# Questions and answers on an antibody against a DUF7710 domain-containing protein

## What surface does the binder cover?

The target is a DUF7710 domain-containing protein from Bacteroidota. The binder is an antibody Fv, a heavy-chain and a light-chain variable domain. The surface it covers has three parts: an aromatic and basic patch at a helix, a small-residue loop after it, and a strand of histidines and tyrosines that runs into an acidic loop.

Target sequence: MTEVWVFHGAGGRFTSGVFSTQAQAEVFINRYRLTGILTKYPVDSSAYDWAIQEKLFTPTKPAHYEAGFIQRFTTASQEHYHYDPDDLG

Starting design: VH: EVKLVESGEGLVKPGGSLKLSCAASGFDFDDYFMSWVRQTPEKRLDWVAYIEDEPEVKYYADTVKGRFTISRDNARNTLYLQMSSLKSEDTAMYYCTRGLGKDYPHTFGVWGTGTTVTVSS VL: DIVMTQSQKFMSTSVGDRVSVTCKASQNVSSRVAWYQQKSGQSPKVVIYSASTRQSGVPDRFTGSGSGTDFTLTISNVQSEDLAEYFCHQDHSNPPTFGGGTKLEIK

Co-folded model of the target and the binder:
């Protein structure tokens, strides 16, 4: 397994589900009519390291090497999808 | 009043460069994702690029990747688009846009008045 | 990229009528569709997001419906000020993409 799908629900402080496939994540999301973001993550790699490896981010400033920056690093270049529940009416 | 005002309109030849600016007021600029959206002479809307509230996090349409750079100055409440290697298909009205918030960063709830870029021989 | 198709390029209607503008996504976009109204000489403005949620200040005669791939903007009791072009838009996945637009004409 080289990647996982991580669902973070709207209003949640923490991730509420980790799935091996987008399809399995969508079963959960649709079953409970959830709002949130599903993001694909590489296994055993940080978002920071992954983005550098994929040439989606290039550190150019001293701040880019500091712990505070690295520990909060995320990127919209990771494959992700936004979900809203269906309207029943 | 929430307001976005673009500037930097121009007529340039193919291969030329131009920098667009967008002055933001009436909201906490550094809390929002910002985007550039363009409207061609045929009225087609094309998303160009967005930048997250973290200025190092950016994303580009494939058609502009490598030629355009989006940036922001949160201290000055200003969004930028540096355009280079311009092509005739880049001719459009360029809009600065703001998302609705973190749950809808690409629902463009605030639009500027637009600034015109014309790329012509 | 997800293609948003508005097969009706022009629609003509009368004040007081009900009109529906349709939009089809090339793949499932959940309910992550917005509708934008653009009047002549003006910037677009969002009227509906999340398929069916009205933006603040938008009259309740504007309703959005659909999920997955088929979406509809319905305007009941059409008013003369509803003369505009209407664009659907998905923000389910990057890049966010717009439909080609539907121009509504009022007789």
């Amino acid at each position: 397994m080289t990647e996982v799908w991580v669902f973070h629900g709207a209003g949640g402080r923490f991730t509420s589900g980790v799935f091996s496939t987008q399809a399995q994540a969508e079963v959960f999301i649709n079953r409970y009519r959830l709002t949130g973001i599903l993001t694909k993550y590489p296994v055993d790699s940080s978002a920071y390291d992954w983005a550098i490896q994929e040439k989606l981010f290039t550190p150019t400033k001293p701040a880019h090497y500091e712990a505070g920056f690295i520990q909060r690093f995320t990127t919209a270049s990771q494959e992700h999808y936004h979900y809203d529940p269906d309207d029943l009416g | 009043e929430v307001k976005l005002v673009e500037s930097g309109e121009g007529l340039v030849k193919p291969g030329g460069s131009l920098k667009l600016s967008c002055a933001a007021s009436g909201f906490d600029f550094d809390d929002y994702f910002m985007s550039w959206v363009r409207q061609t002479p045929e009225k087609r809307l094309d998303w160009v690029a967005y930048i997250e509230d973290e200025p190092e996090v950016k994303y580009y349409a494939d058609t502009v990747k490598g030629r355009f750079t989006i940036s922001r100055d949160n201290a000055r409440n200003t969004l930028y688009l540096q355009m280079s290697s311009l092509k005739s298909e880049d001719t459009a009205m360029y809009y600065c846009t703001r998302g609705l918030g973190k749950d809808y960063p690409h629902t463009f709830g605030v639009w500027g008045t637009g600034t015109t870029v014309t790329v012509s021989s | 990229d997800i293609v948003m198709t508005q097969s009706q390029k022009f629609m003509s209607t009368s004040v007081g009528d009900r009109v529906s503008v349709t939009c089809k996504a090339s793949q499932n976009v959940s309910s992550r569709v917005a509708w934008y109204q653009q009047k002549s000489g003006q910037s677009p403005k969002v009227v509906i997001y999340s398929a069916s949620t009205r933006q603040s200040g938008v009259p309740d005669r504007f309703t959005g419906s659909g999920s997955g791939t088929d979406f509809t903007l319905t305007i009941s009791n059409v008013q003369s000020e509803d003369l505009a072009e209407y664009f659907c838009h998905q923000d389910h996945s990057n890049p966010p993409t717009f439909g080609g637009g539907t121009k509504l004409e009022i007789k």

Residues are numbered sequentially along each chain, not by an antibody scheme. On the target, the patch is Phe69, Arg72 and Phe73, the small-residue loop is Thr74 to Ser77, the strand is His80 to Tyr83, and the acidic loop is Asp84 to Asp87. In the starting design, the heavy chain mostly covers the small-residue loop, and the light chain covers the strand and the acidic loop. Everything said here about binding is inferred from computed structures; nothing was measured.

## Heavy-chain proline 55 to threonine

Is the effect of heavy-chain proline 55 to threonine, in CDR-H2, on predicted affinity positive, negative, or null?

Result: Positive, by prediction, and plainly so; this variant becomes the current lead. Proline 55 makes no lasting contact with the target, while threonine rests against target Phe73. Nearby, heavy-chain Phe33 now touches Ala76, Tyr50 hydrogen-bonds to the Ala76 backbone, and Glu52 hydrogen-bonds to Thr75. Glu56 gives up its contact with His64. The likely reason is simply that a side chain now reaches the target where none did.

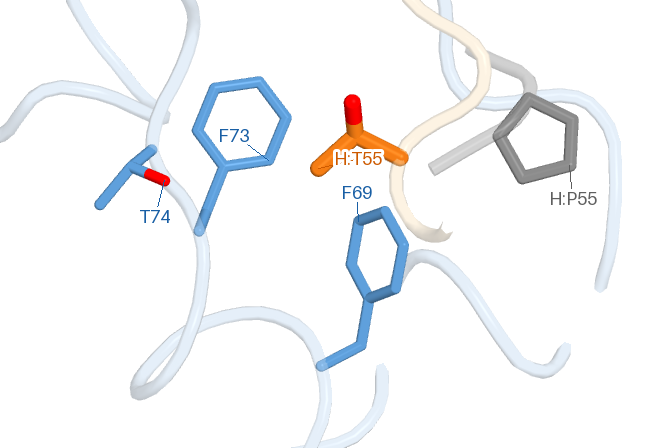
Heavy-chain proline 55 to threonine, with the old side chain in gray, the new one in orange and target residues Phe69, Phe73 and Thr74 in blue. These views use one predicted model apiece and draw its polar contacts as dashes; the text goes by what most predictions agree on, which may be fewer bonds.

## Light-chain histidine 92 to isoleucine

Is light-chain histidine 92 to isoleucine, in CDR-L3, something I'd regret ordering, binding-wise?

Result: Probably; predicted binding gets much worse, and the current lead stays. Histidine 92 sits between target Tyr81 and Tyr83 and hydrogen-bonds to the backbone of His82 through both its side chain and its own backbone. Isoleucine 92 has no reliable modelled position, so its contacts can't be read. One plausible cause is that isoleucine's side chain cannot hydrogen-bond.

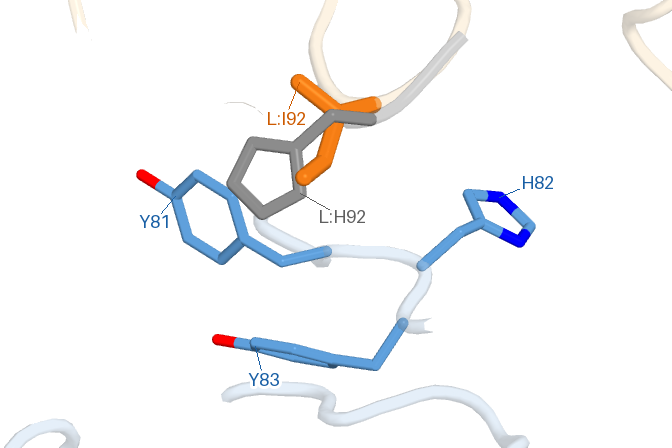
Light-chain histidine 92 to isoleucine, beside target residues Tyr81, His82 and Tyr83.

## Light-chain arginine 32 to asparagine

Good or bad for predicted binding: light-chain arginine 32 to asparagine, in CDR-L1?

Result: Bad, and by a large margin in the prediction; the current lead is kept. Arginine 32 lies along target His82, Tyr83 and Asp84 and forms a salt bridge with Asp84. The model cannot place asparagine 32 with confidence. Asparagine is shorter and uncharged, so losing the salt bridge probably contributes.

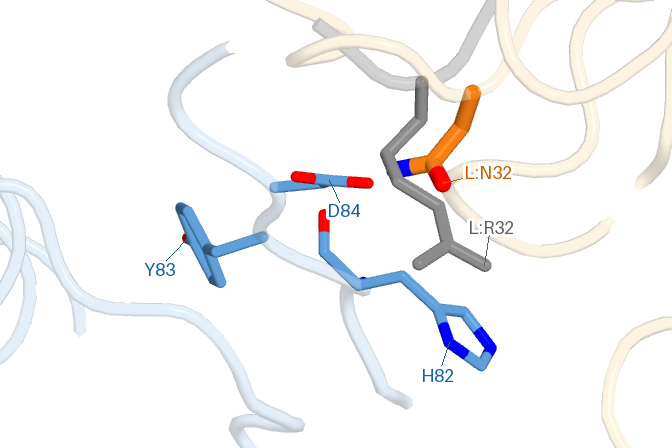
Light-chain arginine 32 to asparagine, beside target residues His82, Tyr83 and Asp84.

## Heavy-chain tyrosine 50 to phenylalanine with tyrosine 59 to threonine

Is the effect of these two CDR-H2 substitutions, heavy-chain tyrosine 50 to phenylalanine and tyrosine 59 to threonine, on predicted affinity positive, negative, or null?

Result: Positive, a plain predicted gain, and both substitutions enter the current lead. Tyrosine 50 touches target Ala76 and hydrogen-bonds to its backbone; phenylalanine 50 holds no lasting contact. Tyrosine 59 only grazes Ser77, whereas threonine 59 hydrogen-bonds to it. Heavy-chain His106 also gains contact with His82, while light-chain Ser52 loses Asp87. The new hydrogen bond at 59 may help, but the pair was tried together and the credit cannot be divided.

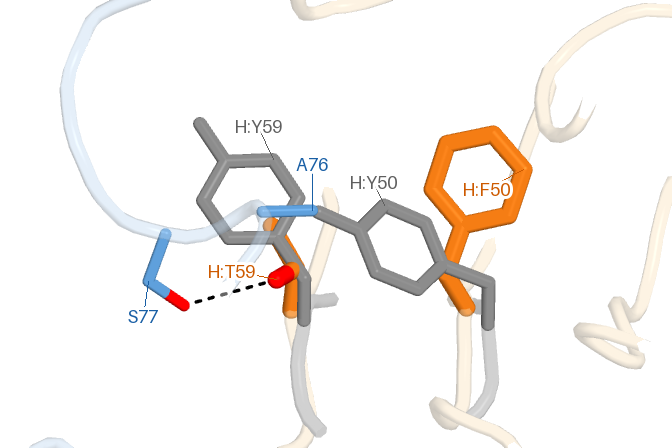
Heavy-chain tyrosine 50 to phenylalanine and tyrosine 59 to threonine, beside target residues Ala76 and Ser77.

## Heavy-chain glutamate 52 to glutamine

Is heavy-chain glutamate 52 to glutamine, in CDR-H2, something I'd regret ordering, binding-wise?

Result: Probably; binding is predicted to get worse, and the current lead stands. Glutamate 52 hydrogen-bonds to target Thr75 and the Ala76 backbone while lying against both residues. Glutamine keeps all of this and adds a hydrogen bond to the Thr74 backbone, and light-chain Asn94 gains one to the Ala76 backbone. The contacts therefore don't explain the drop. What clearly changes is the loss of a negative charge.

## Heavy-chain tyrosine 104 to arginine with light-chain serine 31 to phenylalanine

Good or bad for predicted binding: heavy-chain tyrosine 104 to arginine, in CDR-H3, together with light-chain serine 31 to phenylalanine, in CDR-L1?

Result: Bad, with a large predicted loss; neither substitution is kept. Tyrosine 104 rests on target Asp84 and hydrogen-bonds to it. Serine 31 also touches Asp84 and hydrogen-bonds to the backbone of Pro85 and Asp86. Neither replacement has a trustworthy modelled position. Phenylalanine cannot replace serine's side-chain hydrogen bonds, which may matter, but the two effects are not separated.

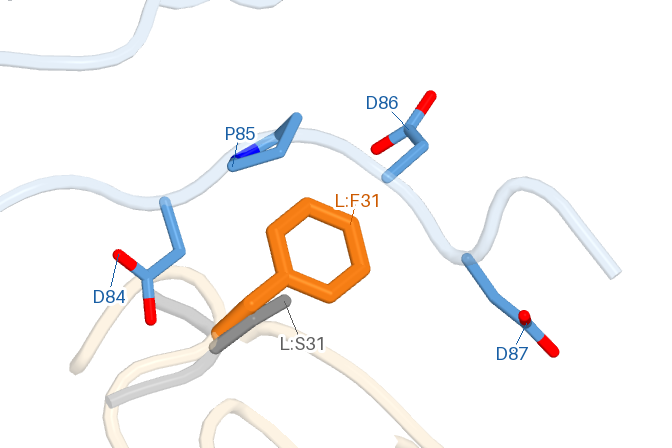
Light-chain serine 31 to phenylalanine, beside target residues Asp84, Pro85, Asp86 and Asp87.

## Heavy-chain threonine 55 to phenylalanine with histidine 106 to asparagine

Is the effect of heavy-chain threonine 55 to phenylalanine, in CDR-H2, with histidine 106 to asparagine, in CDR-H3, on predicted affinity positive, negative, or null?

Result: Positive, a plain gain in the prediction, and both substitutions join the current lead. Threonine 55 touches only target Phe73, while phenylalanine spreads over Phe69, Arg72 and Phe73. Histidine 106 gives up a hydrogen bond to His80 and contact with His82, and asparagine 106 replaces neither. Heavy-chain Pro105 also leaves His82, while light-chain Asn94 gains a hydrogen bond to the Ala76 backbone. The wider aromatic contact may outweigh these losses, though the pair is untested apart.

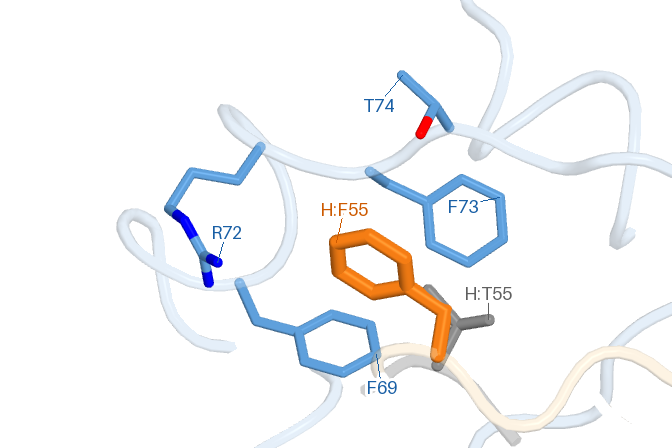
Heavy-chain threonine 55 to phenylalanine, beside target residues Phe69, Arg72, Phe73 and Thr74.

## Heavy-chain phenylalanine 55 to leucine with threonine 59 to tyrosine

Are heavy-chain phenylalanine 55 to leucine and threonine 59 to tyrosine, both in CDR-H2, something I'd regret ordering, binding-wise?

Result: Probably; predicted binding gets worse, and the current lead is unchanged. Leucine 55 keeps target Phe69 but loses Arg72 and Phe73. Tyrosine 59 loses threonine's hydrogen bond to Ser77 and only skims that residue. Heavy-chain Val57 leaves Leu56, while Pro105 regains His82. Both positions lose contact, so either could be responsible.

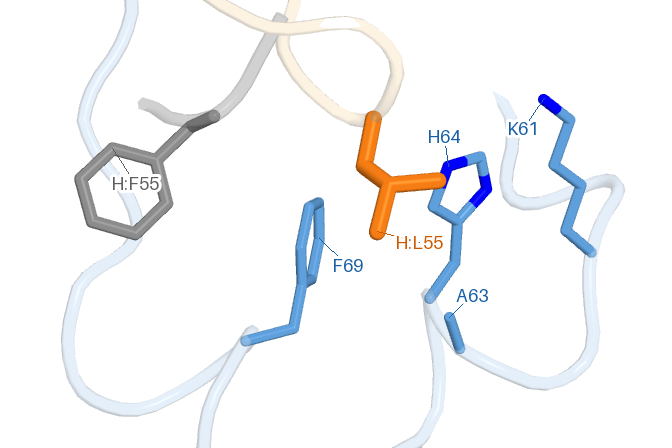
Heavy-chain phenylalanine 55 to leucine, beside target residues Lys61, Ala63, His64 and Phe69.

## Heavy-chain proline 105 to tyrosine

Good or bad for predicted binding: heavy-chain proline 105 to tyrosine, in CDR-H3?

Result: Good, a plain predicted improvement, and the substitution is carried forward in the current lead. Proline 105 has no lasting contact here. Tyrosine hydrogen-bonds to target His80 and lies against His82, at the cost of light-chain Asn94's hydrogen bond to the Ala76 backbone. Tyrosine is both aromatic and polar, which plausibly suits a pair of histidines.

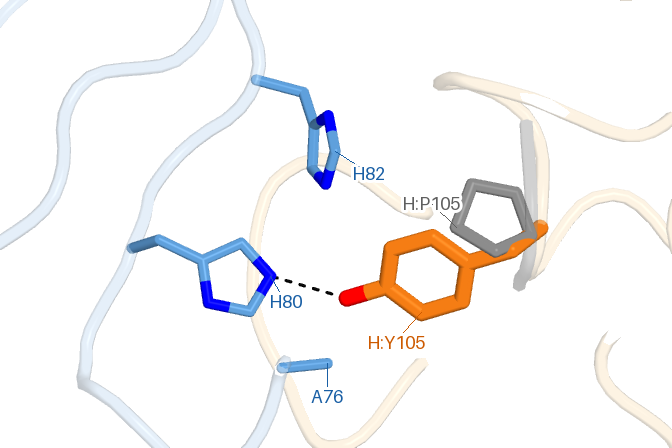
Heavy-chain proline 105 to tyrosine, beside target residues Ala76, His80 and His82.

## Heavy-chain phenylalanine 33 to leucine with light-chain serine 50 to threonine

Is the effect of heavy-chain phenylalanine 33 to leucine, in CDR-H1, with light-chain serine 50 to threonine, in CDR-L2, on predicted affinity positive, negative, or null?

Result: Negative, and strongly so in the prediction; the current lead stays. Phenylalanine 33 rests on target Ala76, and leucine loses that contact. Serine 50 hydrogen-bonds to Asp84, while threonine makes only a marginal contact there. Two anchors weaken at once, and the predictions don't show which matters more.

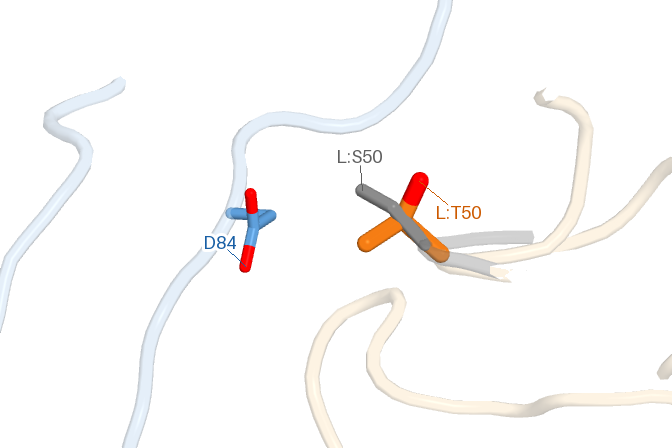
Light-chain serine 50 to threonine, beside target residue Asp84.

## Light-chain serine 31 to histidine

Is light-chain serine 31 to histidine, in CDR-L1, something I'd regret ordering, binding-wise?

Result: Probably; the model expects worse binding, and the current lead is kept. Serine 31 touches target Asp84 and hydrogen-bonds to the Pro85 backbone. Histidine shifts to Asp86 and makes neither contact, and light-chain Ser67 loses its own place on Asp86. The bulkier ring probably fits less well in this spot.

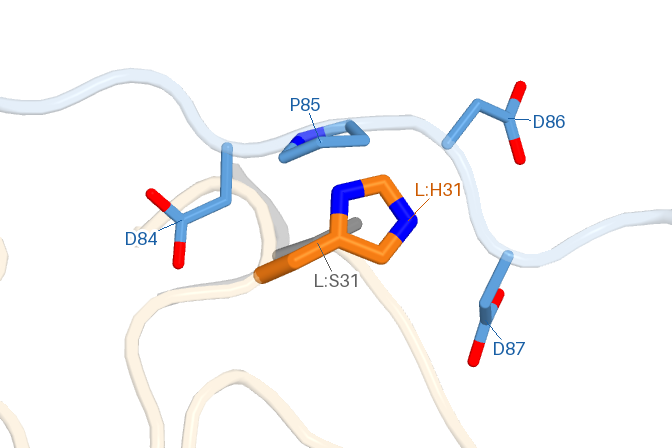
Light-chain serine 31 to histidine, beside target residues Asp84, Pro85, Asp86 and Asp87.

## Heavy-chain phenylalanine 55 to threonine with light-chain serine 52 to arginine

Good or bad for predicted binding: heavy-chain phenylalanine 55 to threonine, in CDR-H2, with light-chain serine 52 to arginine, in CDR-L2?

Result: Good, a plain predicted gain, and both substitutions enter the current lead. Threonine 55 keeps target Phe69 and Phe73 but gives up Arg72. Serine 52 touches only Asp87; arginine 52 reaches Asp86 and Asp87 and hydrogen-bonds to the backbone of Pro85 and Asp86. Heavy-chain Glu54 gains Phe69, while Val57 loses Phe73 and Thr75. A positive arginine suits an acidic loop, which may account for the gain, but the pair is not separated.

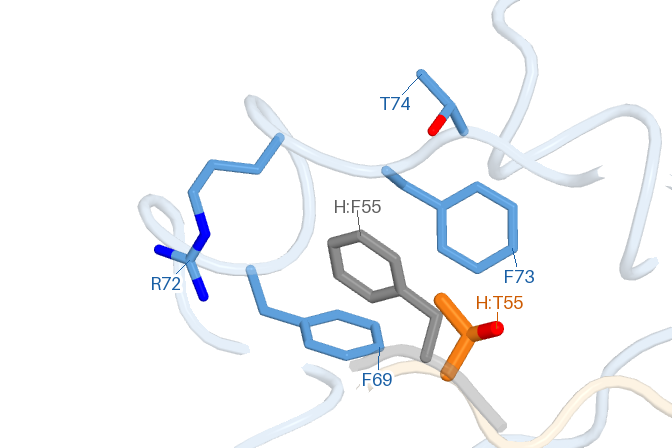
Heavy-chain phenylalanine 55 to threonine, beside target residues Phe69, Arg72, Phe73 and Thr74.

## Light-chain serine 31 to lysine with aspartate 91 to arginine

Is the effect of light-chain serine 31 to lysine, in CDR-L1, with aspartate 91 to arginine, in CDR-L3, on predicted affinity positive, negative, or null?

Result: Negative, with a large predicted loss; the current lead is unchanged. Serine 31 again supplies contact with target Asp84 and a hydrogen bond to the Pro85 backbone, while aspartate 91 has only a slight contact with His82. Neither new side chain can be placed reliably. Added positive charge near the acidic loop is evidently not enough by itself, and the share of each substitution is unknown.

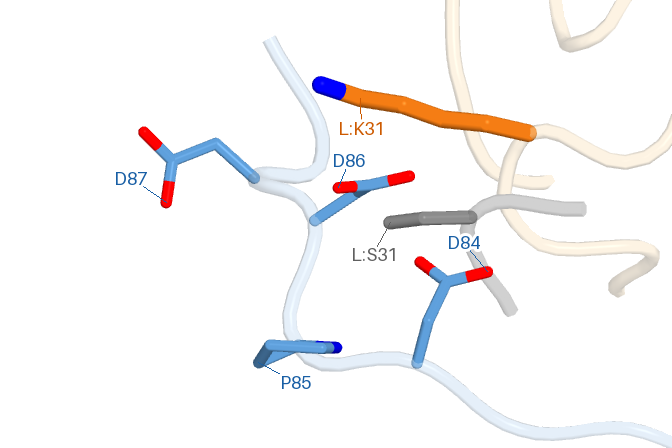
Light-chain serine 31 to lysine, beside target residues Asp84, Pro85, Asp86 and Asp87.

## Heavy-chain tyrosine 105 to asparagine

Is heavy-chain tyrosine 105 to asparagine, in CDR-H3, something I'd regret ordering, binding-wise?

Result: Probably; predicted binding gets worse, and tyrosine stays in the current lead. Tyrosine's hydrogen bond to target His80 and its contact with His82 both vanish, and asparagine puts nothing lasting in their place. Light-chain Arg52 also loses its hydrogen bond to the Asp86 backbone. Asparagine is smaller and has no ring, which probably leaves the histidines uncovered.

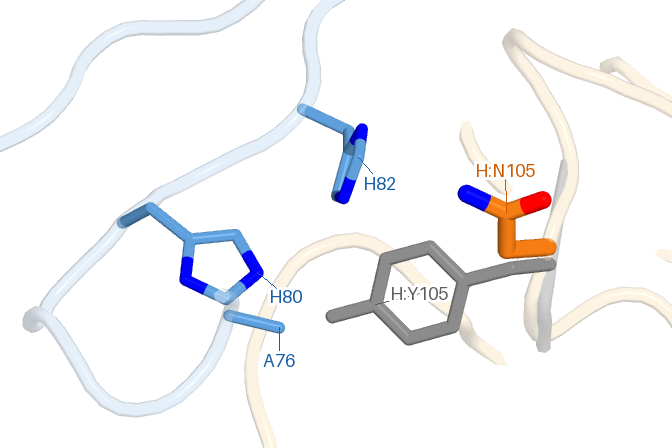
Heavy-chain tyrosine 105 to asparagine, beside target residues Ala76, His80 and His82.

## Light-chain serine 31 to aspartate

Good or bad for predicted binding: light-chain serine 31 to aspartate, in CDR-L1?

Result: Bad, a plain predicted loss, and the current lead stands. Aspartate 31 touches target Asp84, Pro85 and Asp86, more residues than serine does, but loses the hydrogen bond to the Pro85 backbone. Light-chain Ser30 now bonds to Asp84 backbone to backbone instead of through its side chain, and Arg52 loses the Asp86 backbone. A negative charge beside acidic residues is probably unfavorable.

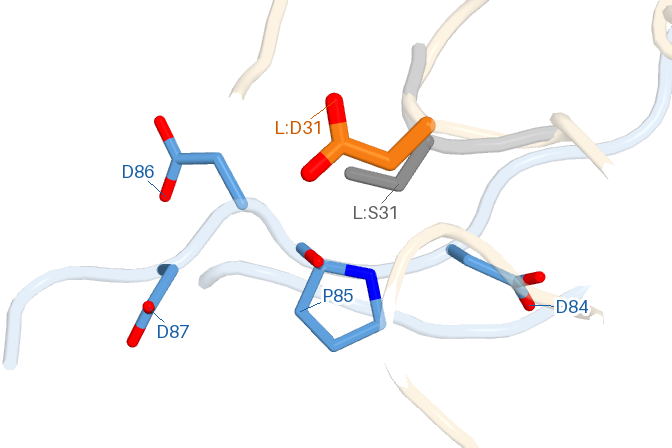
Light-chain serine 31 to aspartate, beside target residues Asp84, Pro85, Asp86 and Asp87.

## Heavy-chain threonine 55 to tyrosine

Is the effect of heavy-chain threonine 55 to tyrosine, in CDR-H2, on predicted affinity positive, negative, or null?

Result: Negative, a plain loss by prediction; threonine remains in the current lead. Tyrosine keeps target Phe69 and Phe73, and adds Arg72 and a hydrogen bond to its backbone. Heavy-chain Val57 regains Phe73 and Thr75, and Thr59 hydrogen-bonds to Ser77. The one listed loss is Glu54's contact with Phe69. On balance, the contacts don't explain this result.

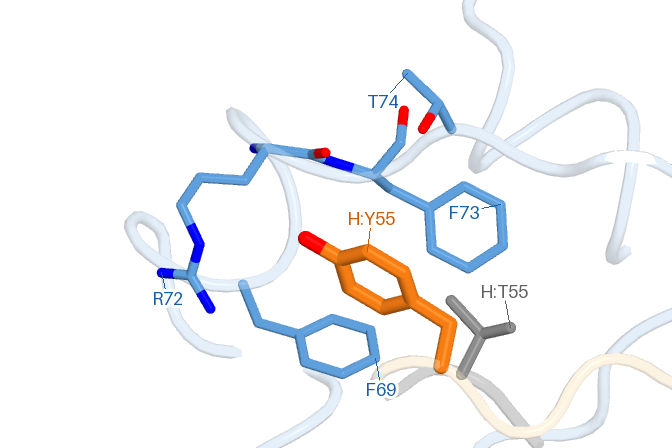
Heavy-chain threonine 55 to tyrosine, beside target residues Phe69, Arg72, Phe73 and Thr74.

## Heavy-chain glutamate 54 to leucine with light-chain serine 50 to asparagine

Are heavy-chain glutamate 54 to leucine, in CDR-H2, and light-chain serine 50 to asparagine, in CDR-L2, something I'd regret ordering, binding-wise?

Result: Probably; predicted binding gets much worse, and the current lead is kept. Glutamate 54 touches target Phe69 and forms a salt bridge with Arg72. Leucine touches both residues but cannot form the salt bridge. Asparagine 50 still touches Asp84 without serine's hydrogen bond, and light-chain Arg52 loses its bonds to the Pro85 and Asp86 backbone. The lost charge pairing is a likely contributor, but the substitutions were not tried apart.

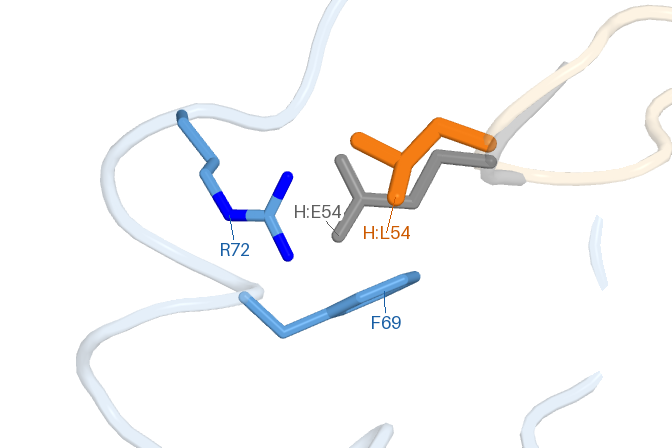
Heavy-chain glutamate 54 to leucine, beside target residues Phe69 and Arg72.

## Heavy-chain phenylalanine 50 to tyrosine with aspartate 103 to glutamine

Good or bad for predicted binding: heavy-chain phenylalanine 50 to tyrosine, in CDR-H2, with aspartate 103 to glutamine, in CDR-H3?

Result: Bad, a plain predicted loss, and neither substitution is kept. Phenylalanine and tyrosine both rest on target Ala76. Aspartate 103 makes slight contact with His82, and glutamine adds equally slight ones with Ala10 and Thr35. Heavy-chain Tyr105 gains a hydrogen bond to His82, but Glu54 leaves Phe69 and light-chain Arg52 loses the Asp86 backbone. Those distant losses may matter; the direct contacts explain little.

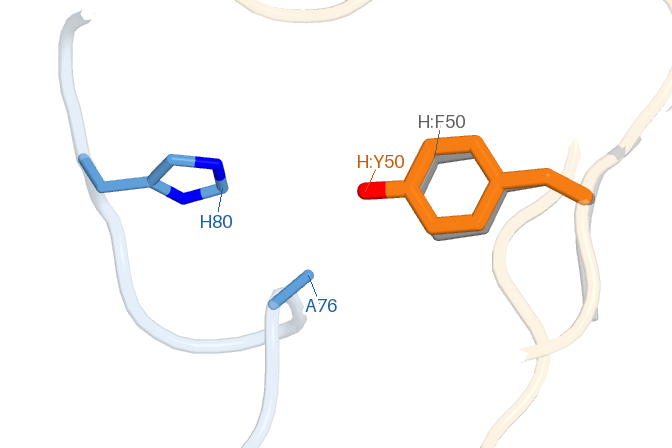
Heavy-chain phenylalanine 50 to tyrosine, beside target residues Ala76 and His80.

## Which design leads at the end?

The last lead is the variant that brought in threonine 55 and light-chain arginine 52. Compared with the starting design, it carries heavy-chain phenylalanine 50, threonine 55, threonine 59, tyrosine 105 and asparagine 106, plus light-chain arginine 52. Its binding is predicted to be far better than the starting design's.

Final design: VH: EVKLVESGEGLVKPGGSLKLSCAASGFDFDDYFMSWVRQTPEKRLDWVAFIEDETEVKTYADTVKGRFTISRDNARNTLYLQMSSLKSEDTAMYYCTRGLGKDYYNTFGVWGTGTTVTVSS VL: DIVMTQSQKFMSTSVGDRVSVTCKASQNVSSRVAWYQQKSGQSPKVVIYSARTRQSGVPDRFTGSGSGTDFTLTISNVQSEDLAEYFCHQDHSNPPTFGGGTKLEIK

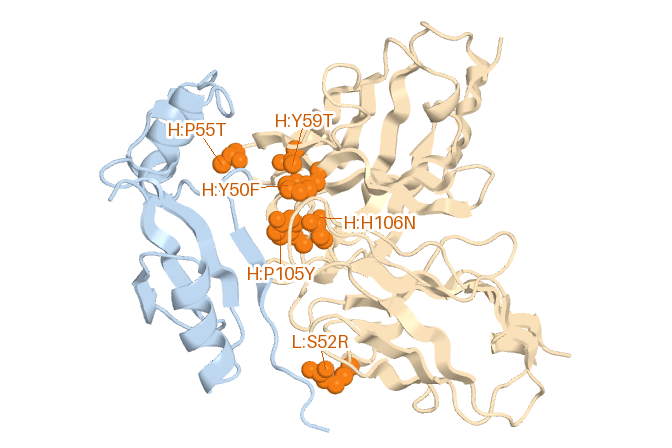
The whole final complex, with the target in pale blue, the binder in pale orange, and the side chains that differ from the start as orange spheres.

## What does this target want from a binder?

On the acidic loop, the predictions favor a light chain with positive charge in the right places and small polar groups between them. Arginine 32 pairs with target Asp84, and its replacement by asparagine is costly. Arginine 52 reaches Asp86 and Asp87, though it arrived with another substitution. Serine 31 is best left alone: histidine and aspartate each do worse singly, and phenylalanine and lysine fail in pairs. Serine 50 also looks worth keeping, with less certainty, because both of its replacements were tested in pairs.

On the strand, the predictions favor light-chain histidine 92, which bonds to the His82 backbone, and an aromatic, polar tyrosine at heavy-chain 105 over His80 and His82. Proline and asparagine both do worse at 105.

On the patch and small-residue loop, they favor negative charge at heavy-chain 52 and probably at 54, where glutamate pairs with Arg72. Phenylalanine 33 probably helps by covering Ala76. At position 55, threonine beats proline and tyrosine in direct comparisons; phenylalanine also appears in a successful pair, so size alone is no guide.

The things to avoid are removing charges that pair with the target, adding negative charge beside the acidic loop, and counting contacts as proof: glutamine 52 and tyrosine 55 both gain contacts and are still predicted to bind less well.